The target is the Death-on-curing protein from Bifidobacterium: MLSRSTEPEIAGTAEILERYLPSLVLLNDYGTGNVPIPKGDESQWVLTYEDAMLFIRSMPFYTQSDLFGRERNGSSQGIVAGLYQTFGGEELYRSTQEKAANLLYQVVKDHPFSDSNKRCAAALFVYFLNGNGTLCDDDSLLVESNALAAMTLMIALSAPAEKDTMIALVENFLIRHESQEIN

The starting nanobody, numbered sequentially rather than by an antibody scheme: QVQLQESGGGLVQAGGSLRLSCAASGSTFSYDAMGWYRQAPGKEREFVAGITYGGSTKYADSVKGRFTISRDNAKNTVYLQMNSLKPEDTAVYYCAVEITRVSSGGRREITTERYWGQGTQVTVSS

Backbone model:
């Protein structure tokens, strides 16, 4: 019963748990309905409908399927232009991350493509973030491929009443938070 | 050309509720945002609430929590549910359609065209 190695194990476990604290806080905030709205970066690069369509058509999925990336009557044009909507002279989506989250959400939910809406949404999301220089942090992706797939599926399965929470969760994946309080 | 038809204004006692409606016709196939502005006597027109085609909303701080904007995309109609009304909510309320375009040529410029309804009077008595 001599387990005097617990202090190094506790310190190592605490360090690992610290890396997950933002995720644990996010899960708690989701459960209480208090997901915070993080402050993001000002958008520097404007996504056009034409650029978005050219990017979609450049993907290997486009050449592998006649159905991939086929738009319904220009339906994505309004979604792309809507990222820059103002009300009362004030931007609706104030940050790059908020714009990206809404782009992802709206393509998944509004189905501007006849098929492949989740993949097109994820592709345009990455394209928009990359164009604004917000895809990477210190040479690593802010959103890993598995996280992107999970976020896209989370949105697809969500109820319409959960929209604000879904948007806030995506923004929280994109925006680094300073630690507010660590035990 | 966009045409807007508003309804639902009137006189109500403080603490009461009203629901405004605005139907838009003549819009293009672009996904237009819709909203409500108001103008009290002697004041500038101010933003109240807005909603995009996809359902994203924005509210002025003075009405947040009391007013709810919604839309029916099939009818191209926007609604403003106004609860817990106060005398300071007294104003002419204007429906707006806002068309945002991003130019594809040279410089990428964002332009917004805004179309107004005729306005409907809301009066909240003490």
């Amino acid at each position: 019963m001599l387990s005097r190695s617990t202090e190094p194990e506790i310190a190592g476990t605490a360090e690992i748990l610290e890396r997950y604290l933002p995720s644990l806080v996010l899960l708690n905030d989701y459960g209480t309905g208090n997901v915070p709205i993080p402050k993001g970066d000002e958008s520097q690069w404007v996504l056009t409908y034409e650029d978005a369509m050219l990017f979609i058509r450049s993907m290997p999925f486009y050449t592998q399927s006649d159905l991939f990336g086929r738009e319904r009557n220009g339906s994505s044009q309004g979604i792309v232009a809507g990222l820059y909507q103002t009300f009362g002279g004030e931007e609706l989506y104030r940050s790059t991350q908020e714009k990206a989250a809404n782009l992802l959400y709206q393509v998944v939910k509004d189905h501007p493509f006849s098929d492949s809406n989740k993949r097109c949404a994820a592709a345009l999301f990455v394209y928009f973030l990359n164009g604004n220089g917000t895809l990477c942090d210190d040479d690593s992706l802010l959103v890993e491929s598995n996280a992107l797939a999970a976020m896209t599926l989370m949105i697809a399965l969500s109820a319409p009443a959960e929209k604000d929470t879904m948007i806030a969760l995506v923004e929280n994946f994109l925006i680094r938070h300073e630690s507010q309080e660590i035990n | 050309q966009v045409q807007l038809q508003e309804s639902g204004g009137g006189l109500v006692q403080a603490g009461g509720s009203l629901r405004l409606s605005c139907a838009a016709s003549g819009s293009t196939f672009s996904y237009d945002a819709m909203g409500w502005y108001r103008q009290a006597p002697g004041k500038e027109r101010e933003f109240v609430a807005g909603i995009t085609y996809g359902g994203s909303t924005k509210y002025a701080d003075s009405v947040k929590g009391r007013f709810t904007i919604s839309r029916d995309n099939a009818k191209n109609t926007v609604y403003l549910q106004m609860n817990s009304l106060k005398p300071e909510d007294t104003a002419v309320y204007y429906c707006a359609v806002e068309i945002t375009r991003v130019s594809s040529g040279g410089r990428r410029e964002i332009t917004t065209e805004r179309y107004w309804g005729q306005g409907t009077q809301v009066t909240v008595s003490s």

All structures and binding outcomes here are computed predictions, not measurements.

Is the Thr100Ala, Val102Ala, Ile110Val candidate a better binder than the starting design, our reference? No, they are predicted to be on par, so the reference stays. In the binder's CDR3, Ala100 loses most of its contact with target Tyr84, and Ala102 keeps target Thr48 but not Val46. Val110 still rests against target Val46 and Tyr84, which may make the trimming tolerable.

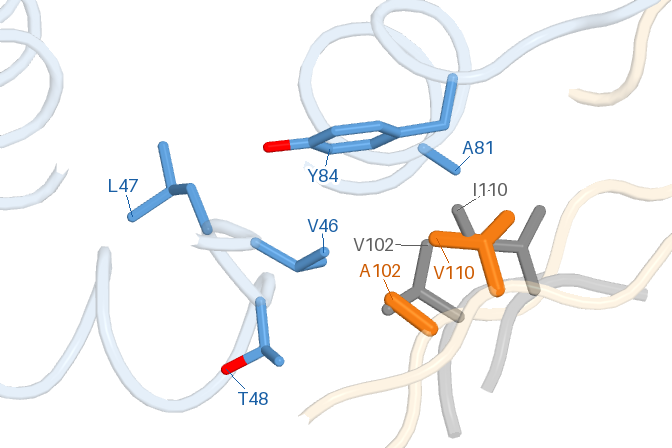
Val102Ala and Ile110Val, old side chains gray and new ones orange, with target Val46, Thr48 and Tyr84 in blue. Dashes in these pictures mark polar contacts in a single prediction; only those that persist from model to model count as bonds in the text.

Consider Glu98Arg. Does it raise, lower or preserve binding? It lowers predicted binding sharply. The CDR3 glutamate hydrogen-bonds to target Gln85, whereas with arginine the binder cannot be placed reliably. A longer, oppositely charged side chain probably fits poorly here.

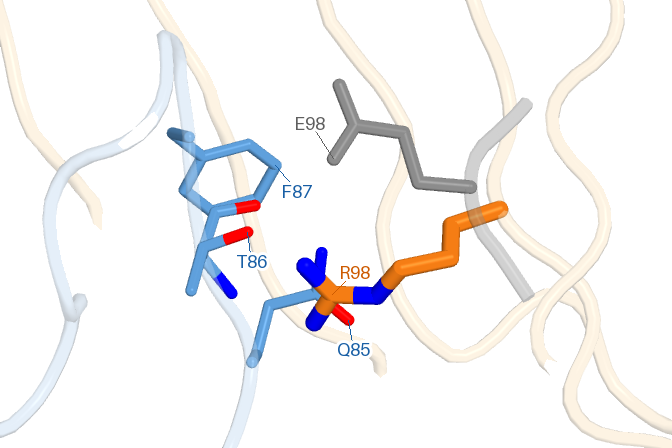
Glu98Arg, overlaid on the reference pose, with target Gln85, Thr86 and Phe87.

What does Gly54Tyr do to target engagement? It is predicted to strengthen it, and this candidate becomes the reference. The CDR2 glycine only grazes target Asp110 and Lys163. Tyrosine lies against target Ile79, Gln106 and Asp110, and its backbone hydrogen-bonds to Lys163, so the ring seems to fill unused space. Binder Ser104 also gains a hydrogen bond to target Glu50.

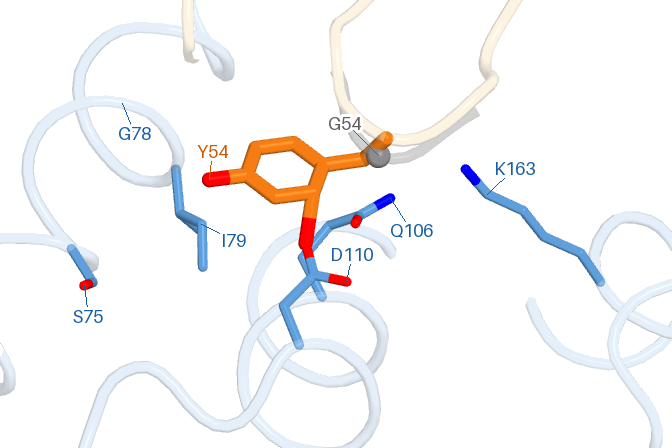
Gly54Tyr with target Ile79, Gln106, Asp110 and Lys163.

Could Ile110Thr give the binder a tighter hold? No, the modelled hold stays similar. This smaller, polar CDR3 residue keeps target Tyr84 but releases Val46, and binder Ser104 loses its hydrogen bond. Neither lost contact appears essential.

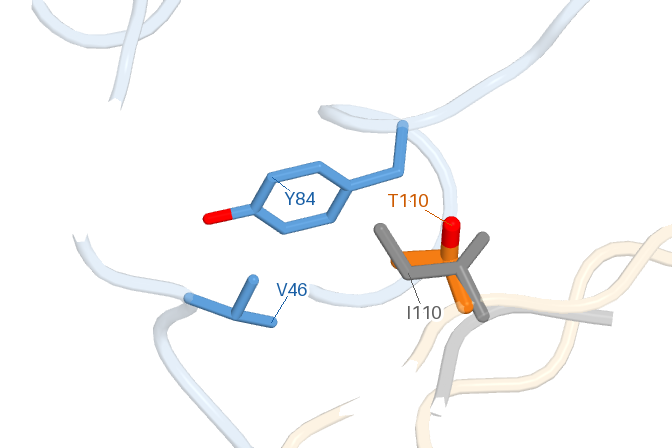
Ile110Thr beside target Val46 and Tyr84.

Any binding penalty from Ile110Val alone? None is predicted, and no bonus either, so isoleucine stays. Valine still reaches target Val46 and Tyr84, suggesting that isoleucine's extra carbon adds little.

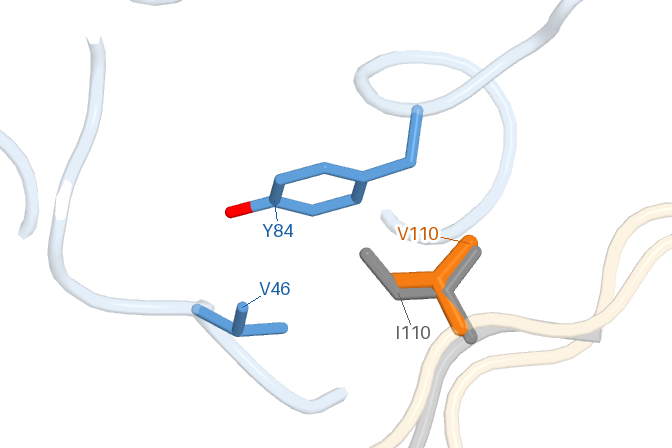
Ile110Val beside target Val46 and Tyr84.

Does the Tyr31Pro, Gly50Glu, Ser56Thr candidate bind better than the reference? No, it is predicted to be far poorer. In CDR2, Thr56 loses serine's hydrogen bonds to target Tyr93 and Lys163, while Glu50 brings a charge against nonpolar target Phe87. Pro31 in CDR1 makes no lasting contact, and the binder's framework lets go of target Gly88. Any of these could contribute.

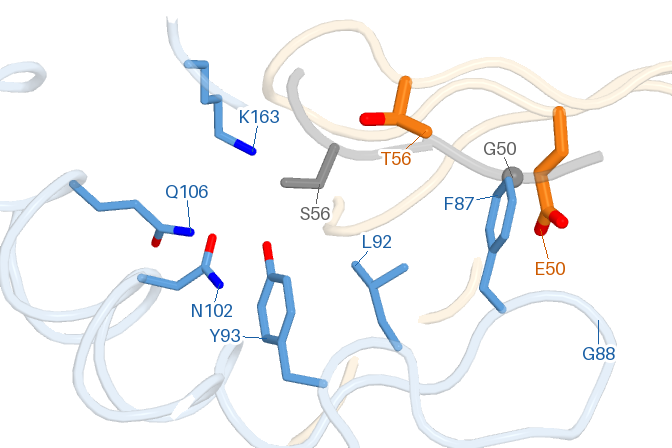
Ser56Thr and Gly50Glu with target Phe87, Tyr93 and Lys163.

Consider Ile51Tyr, Tyr54His and Ser56Tyr, all in CDR2. Do they raise, lower or preserve binding? They lower it greatly in the prediction. Tyr51 finds no stable partner, and His54 loses target Asp110. Tyr56 leans on target Leu92 and Tyr93 but forfeits serine's hydrogen bonds, while binder Thr52 and Lys58 leave target Phe87. The added bulk may displace the loop.

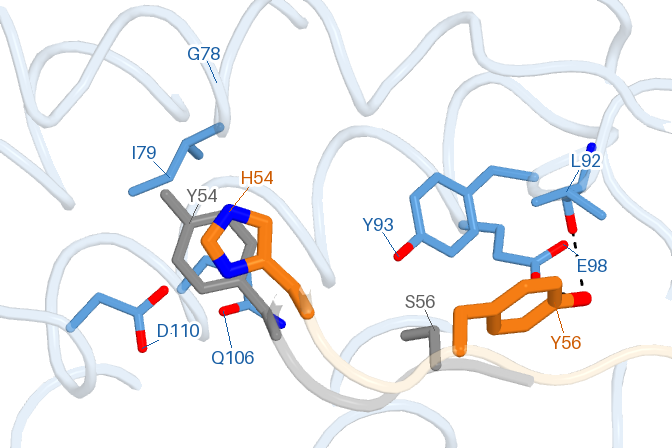
Tyr54His and Ser56Tyr with target Ile79, Leu92, Tyr93 and Gln106.

How do Ala33Pro, Thr100Ile and Val102Ser affect engagement? Weaker engagement is expected. Pro33 in CDR1 keeps alanine's contacts with target Gln85 and Phe87. Ile100 meets target Ala81 and Gln85 but cannot supply threonine's hydrogen bond to Gln85, and Ser102 shifts to target Thr48. Both leave target Tyr84, a plausible cost, though no swap is isolated.

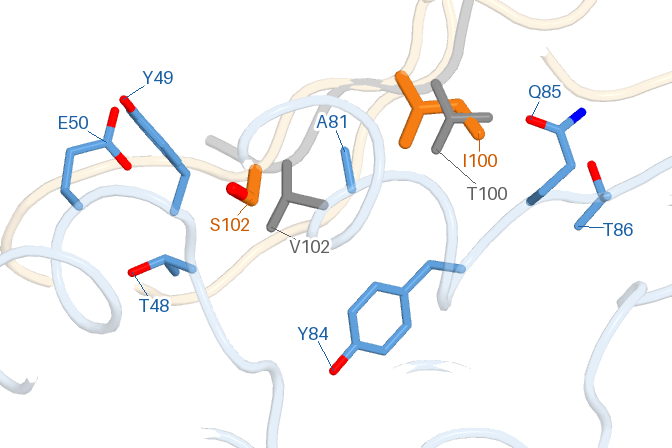
Thr100Ile and Val102Ser with target Thr48, Ala81, Tyr84 and Gln85.

Could Tyr54Phe tighten the hold? No, the computed hold stays similar, and the reference keeps tyrosine. Phenylalanine preserves the same contacts and adds target Gly78, suggesting that the ring matters more than its hydroxyl.

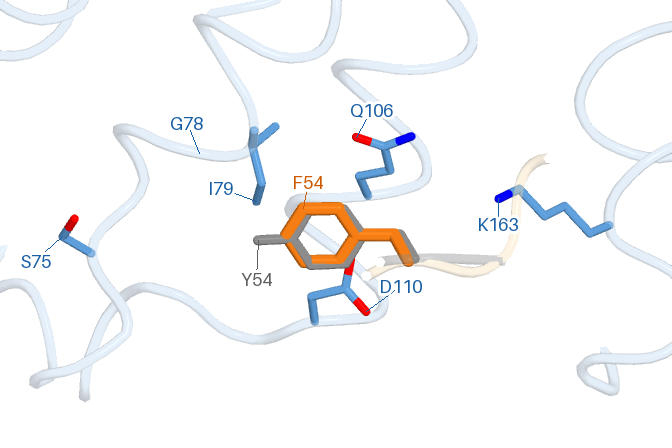
Tyr54Phe with target Gly78, Ile79, Gln106 and Asp110.

Any penalty from Ser56Asp, Thr100Val and Thr112Asn? None; they bring a predicted bonus and enter the reference. Asp56 keeps the hydrogen bond to target Tyr93 and forms a salt bridge with positively charged Lys163. Val100 trades its hydrogen bond to target Gln85 for packing against Ala81 and Gln85, retaining Tyr84. In CDR3, Asn112 hydrogen-bonds to target Thr86, which threonine only brushed. The credit may be shared.

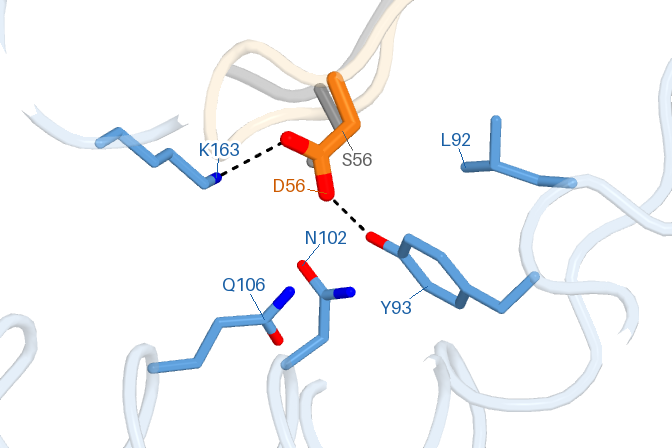
Ser56Asp with target Tyr93 and Lys163.

Is the Ala33Leu, Gly50Asp, Glu98Arg candidate a better binder than this reference? No, it is predicted to be much poorer. All three original residues lie at or near target Phe87, but the modelled complex is too uncertain to assign new contacts. Glu98Arg was already damaging alone, so the other swaps cannot be judged.

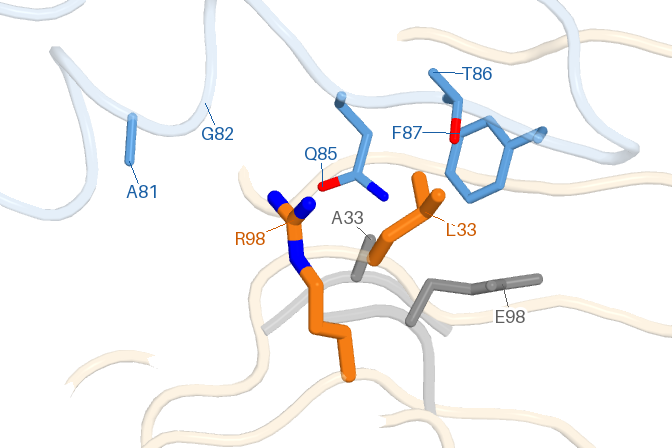
Ala33Leu and Glu98Arg, overlaid on the reference pose, with target Gln85 and Phe87.

Take Ile51Tyr, Tyr54Asn and Val100His. Does binding rise, fall or hold? Predicted binding falls steeply, and no dependable arrangement emerges. The swaps remove the ring lying against target Ile79 and Gln106, put a larger polar group where valine met target Tyr84, and enlarge position 51. Which matters most is unresolved.

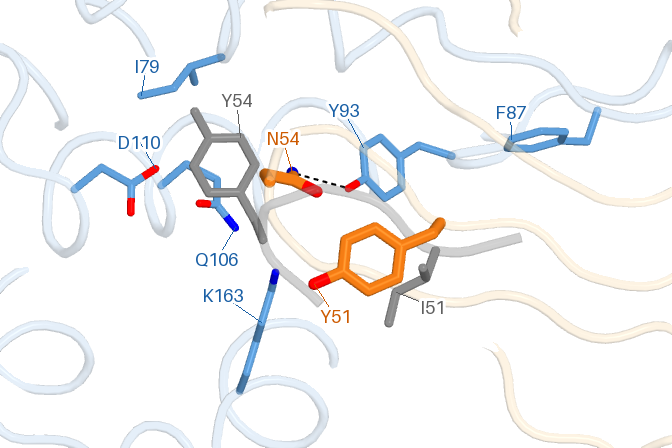
Tyr54Asn and Ile51Tyr with target Ile79, Phe87 and Gln106.

What follows for engagement from Gly50Phe, Tyr53Leu and Tyr54Phe? Stronger engagement is predicted, and all three CDR2 swaps join the reference. Phe50 covers target Phe87 and Leu92, where glycine offered almost nothing. Unlike the idle tyrosine, Leu53 touches target Gly78, and its backbone hydrogen-bonds to Gln85. Phe54 leaves target Asp110 and nestles among Ile79, Gly82, Leu83, Tyr93, Asn102 and Gln106. Since Tyr54Phe alone was neutral, the gain probably needs one or both companions.

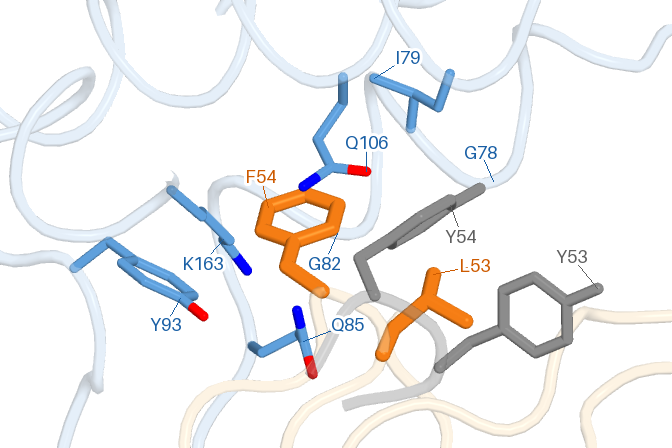
Tyr54Phe and Tyr53Leu with target Gly78, Ile79, Gln85 and Tyr93.

Could Ser30Gly, Val102Thr and Asn112Tyr give a tighter hold? No, the modelled hold is looser. Tyr112 loses asparagine's hydrogen bond to target Thr86, perhaps because the ring is too large. Thr102 keeps target Tyr84 but exchanges Thr48 and Ala81 for Val46, and Gly30 in CDR1 gives up a faint touch on target Gly78.

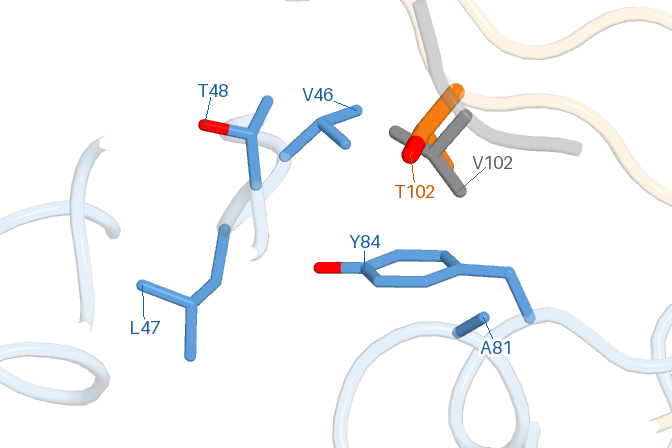
Val102Thr with target Val46, Thr48, Ala81 and Tyr84.

Any penalty from Asp56Ser, Arg108Pro and Ile110Val? Yes, a predicted penalty. Ser56 only skims target Tyr93 and Lys163. Pro108 in CDR3 gains nonpolar contacts but loses arginine's salt bridge to target Asp51 and hydrogen bond to the Val46 backbone. Val110 moves from target Val46 and Tyr84 to Glu91. That swap was harmless earlier, so the lost charge pairs are likelier causes.

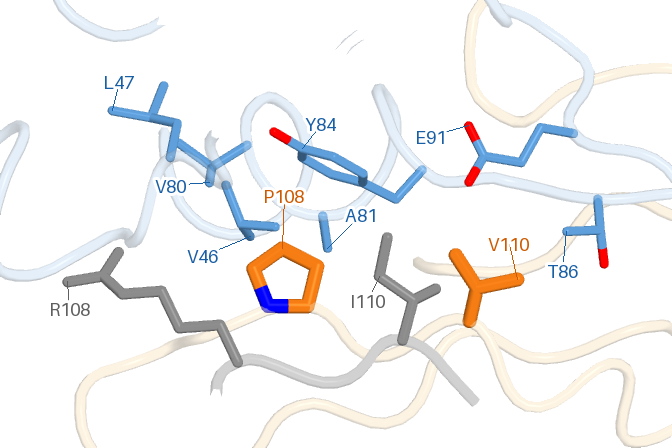
Arg108Pro and Ile110Val, with the reference overlaid on the new pose, near target Val46, Tyr84 and Glu91.

Does the Ala33Met, Glu98Tyr, Arg114Thr candidate bind better than the reference? No, it is computed to be poorer. Met33 still touches target Gln85 and Phe87 but loses the backbone hydrogen bond to Gln85. Tyr98 gives up glutamate's hydrogen bonds to target Thr86 and Gly88, and both it and CDR3's Thr114 leave Phe87. The grip on this target loop apparently suffers.

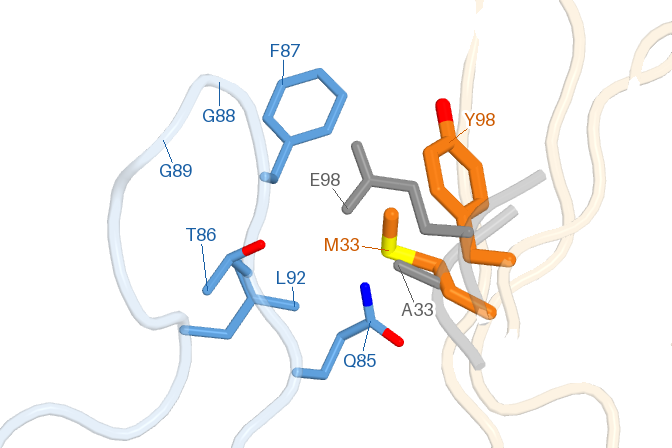
Ala33Met and Glu98Tyr with target Gln85, Thr86, Phe87 and Gly88.

Consider Asp32Ser, Asp56Gly and Asn112Val. Do they raise, lower or preserve binding? They lower predicted binding. Gly56 has no side chain to reach target Tyr93 or Lys163, nonpolar Val112 loses the hydrogen bond to target Thr86, and Ser32 in CDR1 scarcely reaches target Gln85, which aspartate lay against. These losses plausibly add up.

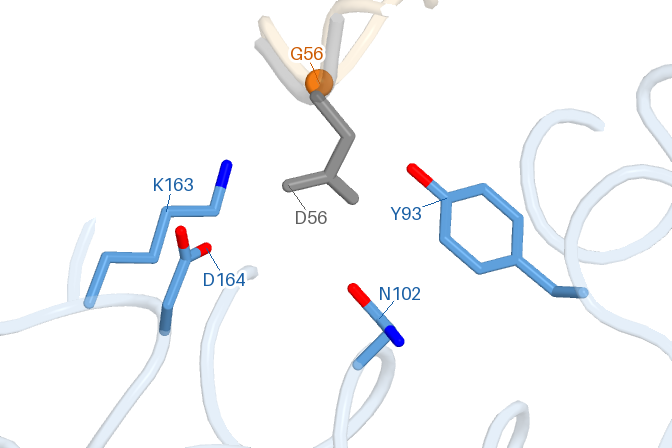
Asp56Gly with target Tyr93, Lys163 and Asp164.

The best design carries Gly50Phe, Tyr53Leu, Gly54Phe, Ser56Asp, Thr100Val and Thr112Asn. Its interface is modelled with confidence, and it is predicted to bind far better than the start.

Its sequence: QVQLQESGGGLVQAGGSLRLSCAASGSTFSYDAMGWYRQAPGKEREFVAFITLFGDTKYADSVKGRFTISRDNAKNTVYLQMNSLKPEDTAVYYCAVEIVRVSSGGRREITNERYWGQGTQVTVSS

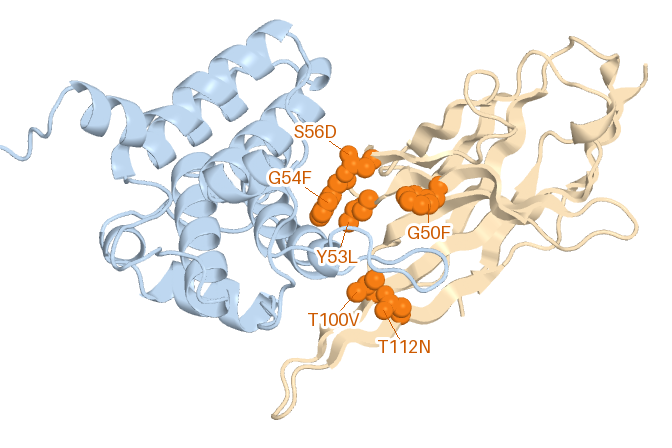
The final complex, target pale blue and binder pale orange, with side chains changed from the start as orange spheres.

Against this target, the predictions favor an aromatic ring, tyrosine or phenylalanine, at binder position 54, beside target Ile79 and Gln106. That is the only gain traced to a single swap. In combination, they also favor nonpolar Phe50 over target Phe87 and Leu92, Leu53 by target Gly78, and acidic Asp56 facing target Tyr93 and Lys163.

Along target Tyr84 to Gly88, they favor a binder with small Ala33, compact Val100, and hydrogen-bonding Glu98 and Asn112. Arg108 appears worth keeping opposite target Asp51, while binder position 110 tolerates valine or threonine.

The clearest thing to avoid is arginine at 98. With less certainty, because those swaps came in groups, the predictions also disfavor acidic residues at 50, tyrosine at 51, bulk at 33, and replacements that remove the polar contacts at 56, 108 or 112.